Scientist: We have a minibinder and its target, a TubC N-terminal docking domain-containing protein from Bacillales.

The target sequence is: MIELLSRCEREGNSLSLEGDGIRVENIAQLPANLKNEITANKNELIKALNRDLLAIENCILIGIPGTLYTWTVSRFTFAYVEYVDGEWIATRETYKPGVRTATSHKVIAKGNTFEYVFNEFVGYKNFITSNKK

The starting design is: QNFKFNIEKVPSKSARLALKEMKEELREYGVSEEDIDFFLFRFYKRMRKIFPDEYKYDEEDFQ

Predicted complex (target, then binder):
Amino acid sequence: MIELLSRCEREGNSLSLEGDGIRVENIAQLPANLKNEITANKNELIKALNRDLLAIENCILIGIPGTLYTWTVSRFTFAYVEYVDGEWIATRETYKPGVRTATSHKVIAKGNTFEYVFNEFVGYKNFITSNKK
Amino acid sequence: QNFKFNIEKVPSKSARLALKEMKEELREYGVSEEDIDFFLFRFYKRMRKIFPDEYKYDEEDFQ
Repeated sequence: MIELLSRCEREGNSLSLEGDGIRVENIAQLPANLKNEITANKNELIKALNRDLLAIENCILIGIPGTLYTWTVSRFTFAYVEYVDGEWIATRETYKPGVRTATSHKVIAKGNTFEYVFNEFVGYKNFITSNKK
Repeated sequence: QNFKFNIEKVPSKSARLALKEMKEELREYGVSEEDIDFFLFRFYKRMRKIFPDEYKYDEEDFQ
């Protein structure tokens, strides 16, 4: 699924949400094999594109569409959401200046659904952001 | 031990945009260019774990 989404981007046929369906960039140049794979995987692609939309709506960077997201917490702390070993995990890691190994690594949330983990991640972001006044 | 990360070696346009955005954010935080390159590499390594056959940029520049 995530490989299909990435492959469509590389072919110049980036996918996006449109109504209840999928918009295909440069659809006139869409290879028949990609069209068949998109059609066969429509529901899972829509789920992945919705994950990306949620990230965009919350000012969270998309690293790999549908599966990897990041937020720069501060100059030495980075937070991530990713799908690892069959579950979603939100983590943060902190560095000391010039040190190549994280001095702290913490789990923000972990679970089977993106919605739960991403909501916890956004809650963390909102808490941190409200305290930076 | 200078870190030099070349964003243009990253195969995905969306991934390159994300790395460029993070780079600009870190510059606004006043992070040194060497540390920025290292943090971009850390983000990139997570991408590489997902697509190891396509994300082949080697970390020779980090020795």

How does the design sit?

Colleague: Every structure and outcome here reflects a computed prediction of the interface, with nothing measured in a lab. Two binder helices lie across the target's strands. Binder M22, L26 and F39 gather around target F78, while binder F43, M47 and I50 cover the region around target G63, I64 and L68. Binder R46 forms salt bridges with target E82 and E93, and the loop after the second helix reaches the target's N-terminal helix.

Scientist: What happens with F3I/F38A/F51K in the binder?

Colleague: F3, in the opening loop, rests on target R100, and F38, in the second helix, on target Y95 and R100. Loop residue F51 meets target I2, E3, S6 and I64. Predicted affinity falls sharply. No reliable pose emerges, so lost aromatic packing is only a plausible cause, and no single replacement can be blamed.

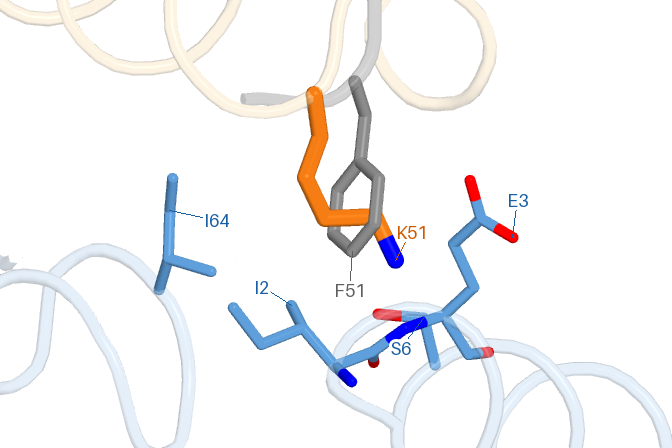
Binder F51K beside target I2, E3, S6 and I64, with the old side chain gray, the new one orange and target residues blue. Dashes in these pictures mark polar contacts in a single prediction; the discussion ignores those that don't recur across predictions.

Scientist: What about S14R, in the first helix?

Colleague: The serine hydrogen-bonds to target E9 through both backbone and side chain. This variant scores far below the start. Arginine makes a salt bridge with E9 and touches target P65, but binder S12 loses its bond to E9, and binder F43 and F51 lose some packing. The longer side chain may unsettle this design's seating.

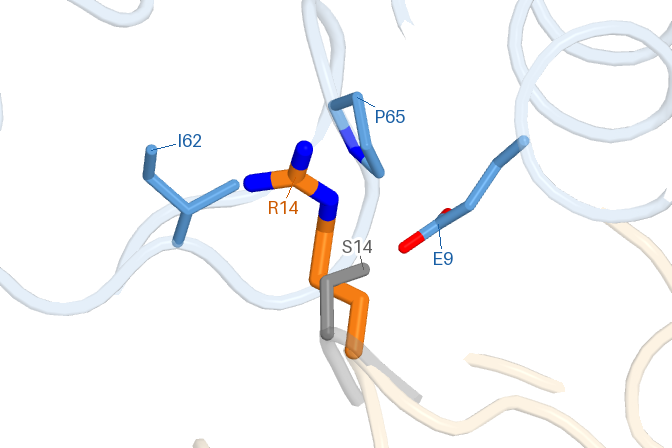
Binder S14R with target E9, I62 and P65.

Scientist: And K13L/F39Y/R46I?

Colleague: K13, in the first helix, grazes target E9. In the second, F39 nestles among target F76, F78 and Y95, while R46 lies on target L68 and Y80 as it makes its salt bridges. The combination is predicted to diminish binding greatly. Its placement is uncertain, though losing those charge pairs could contribute.

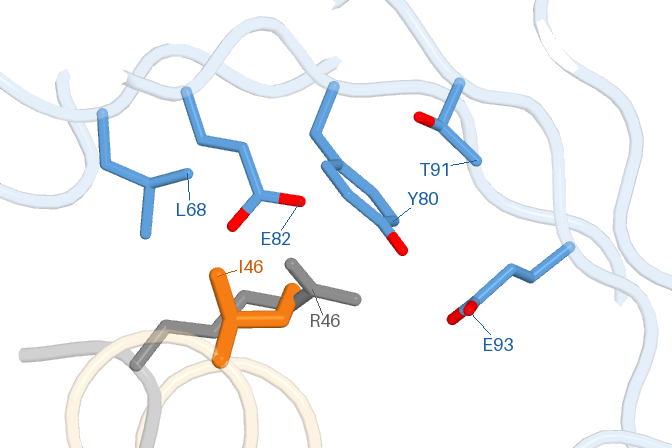
Binder R46I with target L68, Y80, E82 and E93.

Scientist: How does Y29L/V31S/F41L fare?

Colleague: Y29, late in the first helix, lies against target T72, S74 and R75 and hydrogen-bonds to target K132 and the V73 backbone. Loop residue V31 touches R75, and F41, in the second helix, has no lasting target contact. Predicted affinity rises, making this the current lead. L29 keeps the S74 contact, S31 only brushes R75, and L41 stays off the interface. Binder S14 gains target P65, and binder L26 gains T72. Smaller side chains perhaps let the helix settle differently, but the credit belongs to the set.

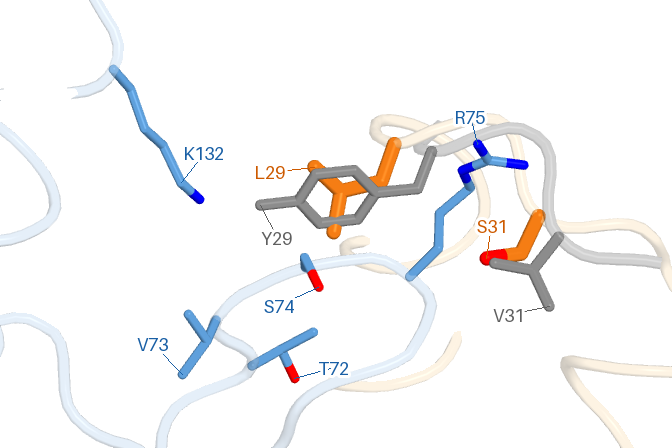
Binder Y29L/V31S with target T72, V73, S74, R75 and K132.

Scientist: With those carried forward, what does K13F/A18R/R46M do?

Colleague: K13 now touches target E9 and makes a backbone hydrogen bond to it. A18, also in the first helix, skims target L61, I62 and G63, and R46 still pairs with target E82 and E93. This is expected to be a much weaker binder. There is no dependable pose, but lost salt bridges or crowding at position 18 could be responsible.

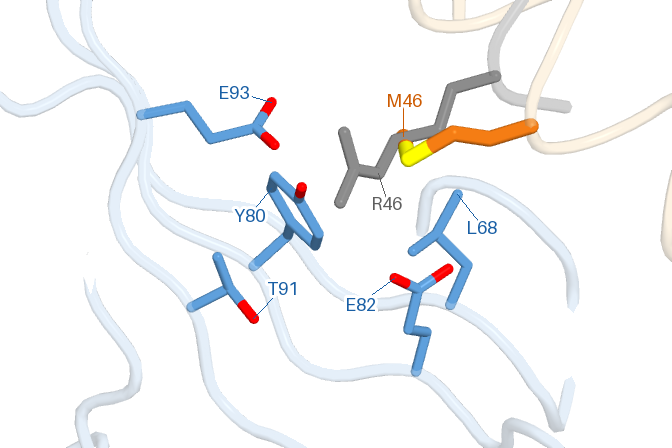
Binder R46M with target L68, Y80, E82 and E93.

Scientist: What does S14R do on the current lead?

Colleague: Here the serine hydrogen-bonds to target E9 and touches target P65. Predicted affinity hardly moves, so serine stays. Arginine again pairs with E9 and rests on P65, this time without losses elsewhere. Its cost apparently depends on the rest of the binder.

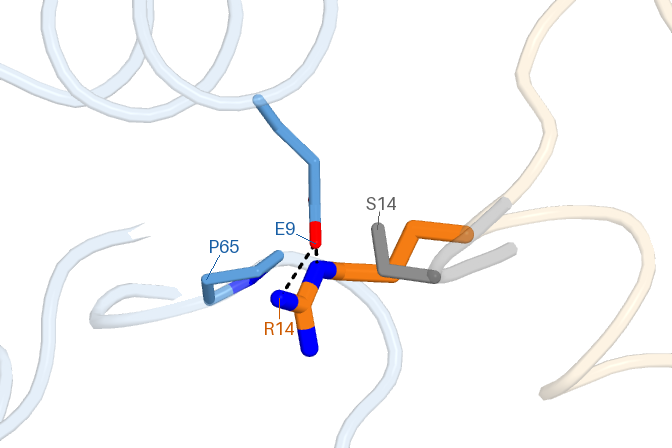
Binder S14R with target E9 and P65.

Scientist: And E34D, in the second helix?

Colleague: E34 only just reaches target R100. The variant scores about level with the current lead and is not kept. Aspartate is just as peripheral, which suggests that side-chain length matters little here.

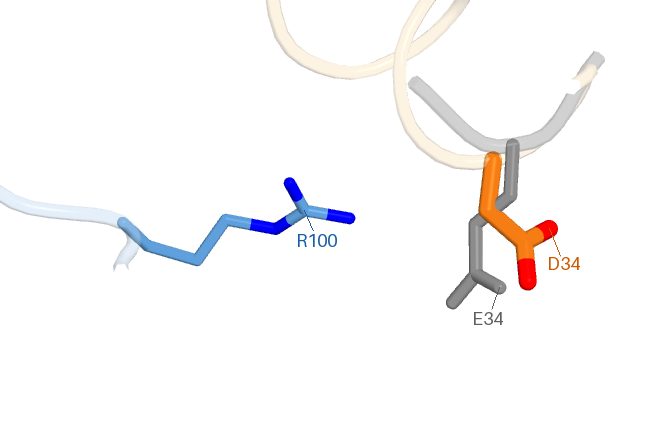
Binder E34D with target R100.

Scientist: What about F38V?

Colleague: The ring lies against target Y95 and R100. This replacement is predicted to diminish binding. Valine finds no stable partner, binder D35 loses a salt bridge to R100, and binder M22 and F39 lose target F78 and F76, respectively. Valine is probably too short to do the ring's job.

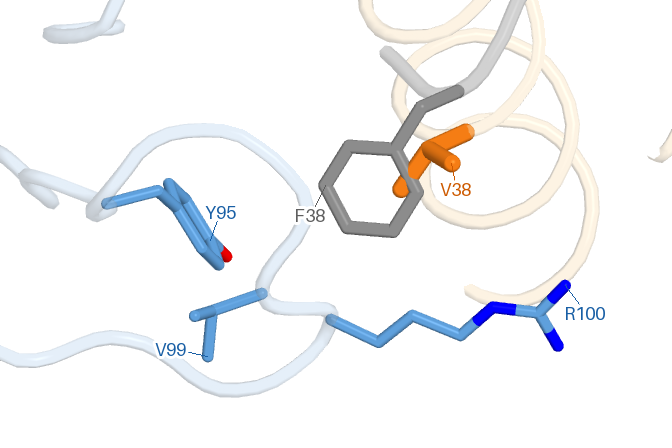
Binder F38V with target Y95, V99 and R100.

Scientist: How does E21I/F38E/F51D compare?

Colleague: E21, in the first helix, touches target L61. F38 covers target Y95 and R100, and F51 meets target I2, E3 and S6. Predicted binding is essentially unchanged, and the current lead stands. I21 retains L61, E38 forms a salt bridge with R100 while binder D35 loses its own, and D51 touches only I2. Gains and losses may be cancelling.

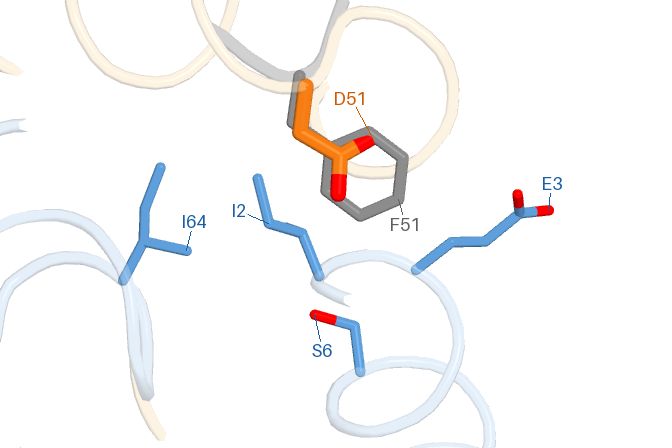
Binder F51D with target I2, E3, S6 and I64.

Scientist: What comes of E21F/L26E/M47L?

Colleague: In the first helix, E21 meets target L61, and L26 meets target T72 and F78. In the second, M47 covers target G63 and I64. Predicted affinity falls steeply. F21 stays on L61, E26 lies against target R75 and F78, and L47 keeps only I64. Putting a charge against F78 may be costly, although that change is not isolated.

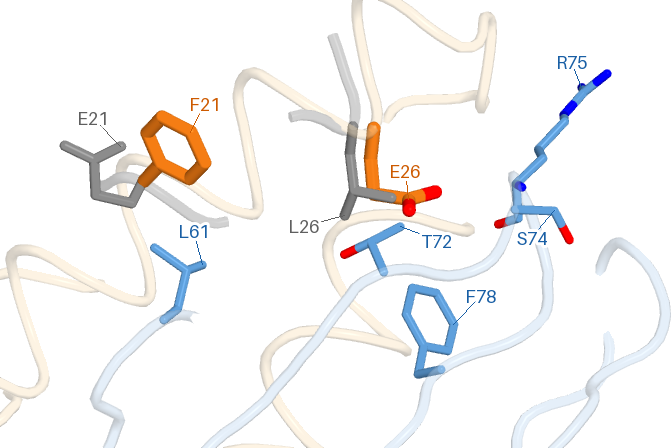
Binder E21F/L26E with target L61, T72, R75 and F78.

Scientist: And Y55L, in the binder's tail?

Colleague: The tyrosine leans on target I64. The variant scores much like the current lead, so tyrosine remains. Leucine makes no persistent contact, implying that this ring contributes little in this design.

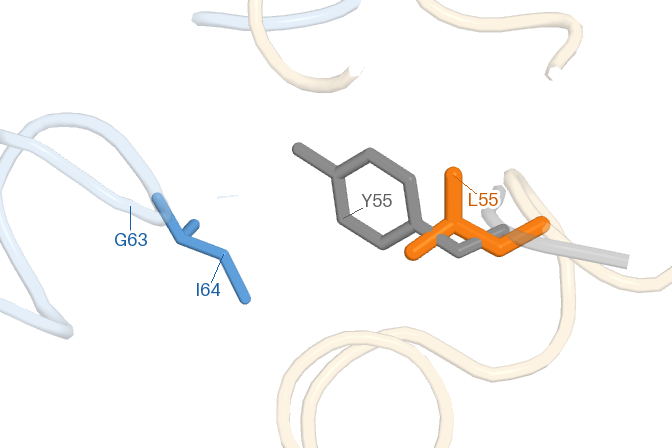
Binder Y55L with target G63 and I64.

Scientist: What about F51D alone?

Colleague: F51 sits against I2, E3 and S6 of the target's helix. The replacement is predicted to boost binding and joins the current lead. Aspartate keeps the I2 contact, and binder E54 and Y55 now reach I2 too. Binder D35 gains target F76, though binder S14 loses a hydrogen bond to target E9. A small polar residue may let the loop fit more closely against this partly polar surface.

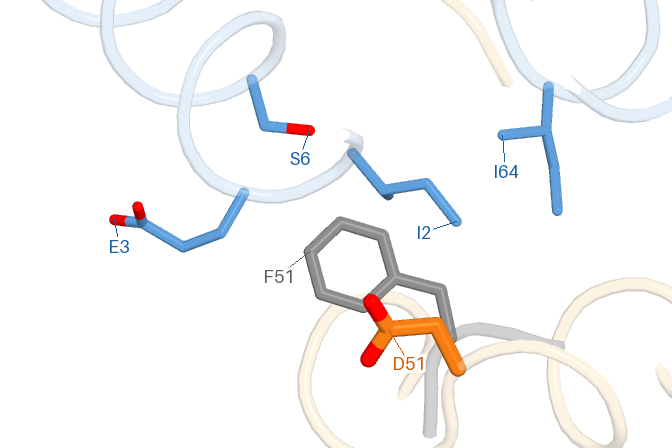
Binder F51D with target I2, E3, S6 and I64.

Scientist: From there, how does F43R/I50M/E54R do?

Colleague: In the second helix, F43 contacts target G63, T70 and Y80, and I50 contacts target I64 and L68. Loop residue E54 touches target I2 and E3, hydrogen-bonds to target S6 and pairs with target R10. The variant scores far below the current lead. R43 holds only T70, adding a hydrogen bond, M50 adds target E82, and R54 leaves its helix partners. Lost aromatic packing and a reversed charge near R10 are both plausible causes.

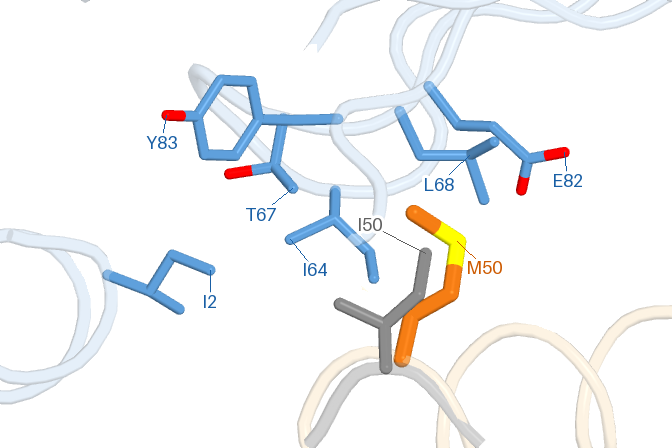
Binder I50M with target I64, T67, L68 and E82.

Scientist: And F38E by itself?

Colleague: F38 still rests on target Y95 and R100. This is expected to be a far weaker binder. The glutamate touches target P97 and hydrogen-bonds to the backbone of target G98, without the R100 salt bridge it made in E21I/F38E/F51D. It seems an unreliable substitute for the ring.

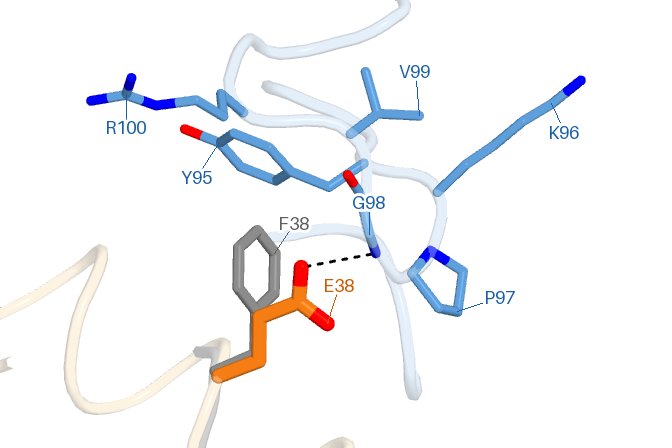
Binder F38E with target Y95, P97, G98 and R100.

Scientist: What does S14R/M22H/K49R give?

Colleague: S14 touches target P65, and M22, in the same helix, touches target F78. K49, in the second helix, has no regular partner. Predicted affinity falls. R14 meets target E9 and P65, H22 keeps F78 while adding target L61 and a hydrogen bond to target T72, and R49 stays free. Binder E54 and Y55 lose target I2, but the contacts do not clearly explain the decline.

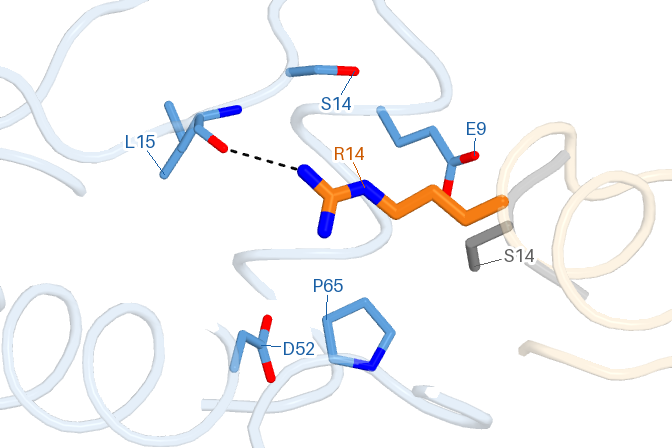
Binder S14R with the target's E9, S14, L15, D52 and P65.

Scientist: How about S14R/F38E/F39H?

Colleague: S14 meets target P65, F38 meets target Y95 and R100, and F39 meets target F76, F78 and Y95. The variant scores below the current lead. R14 adds a salt bridge to target E9, but E38 merely grazes R100 and H39 retains only F78. Thinner aromatic packing likely outweighs the new charge pair.

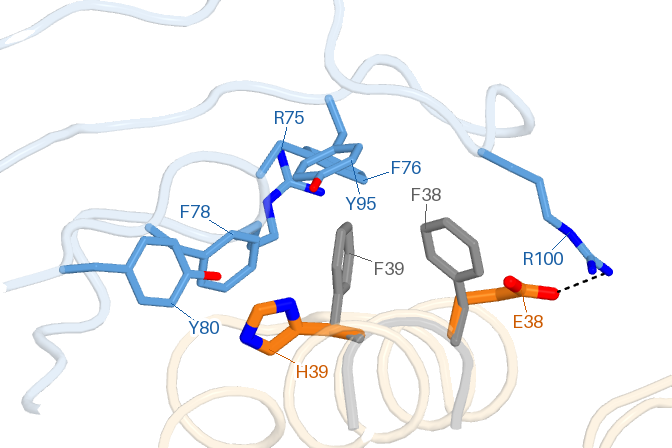
Binder F38E/F39H with target F76, F78, Y95 and R100.

Scientist: Which design is best overall?

Colleague: The one carrying Y29L/V31S/F41L/F51D. It is expected to be a stronger binder than the start, and its interface is modelled with confidence.

Its sequence is: QNFKFNIEKVPSKSARLALKEMKEELRELGSSEEDIDFFLLRFYKRMRKIDPDEYKYDEEDFQ

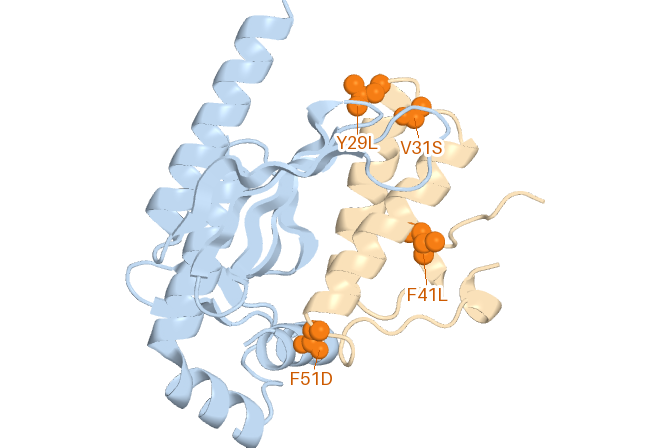
The whole final complex, with the target pale blue, the binder pale orange and side chains that differ from the start as orange spheres.

Scientist: So what does this target want from a binder?

Colleague: The predictions favor a hydrophobic face edged with matching charges. Binder M22, L26 and F39 surround target F78, while binder F43, M47 and I50 cover the strands around target G63, I64 and L68. The clearest single-position case is for phenylalanine at binder 38, against target Y95 and R100. At the edges, binder R46 pairs with target E82 and E93, binder D35 with target R100, and binder E54 with target R10. Support for most of these positions comes from contacts or combined replacements, so their individual weights are uncertain.

The predictions also favor aspartate at binder 51, and the smaller L29, S31 and L41 as a group. They argue against shrinking or charging binder F38, and against combinations that put polar residues in the hydrophobic face or remove the salt bridges of R46 or E54. Arginine at binder 14 brings no predicted gain even when it pairs with target E9, so a new contact has to be judged alongside what happens to the rest of the interface.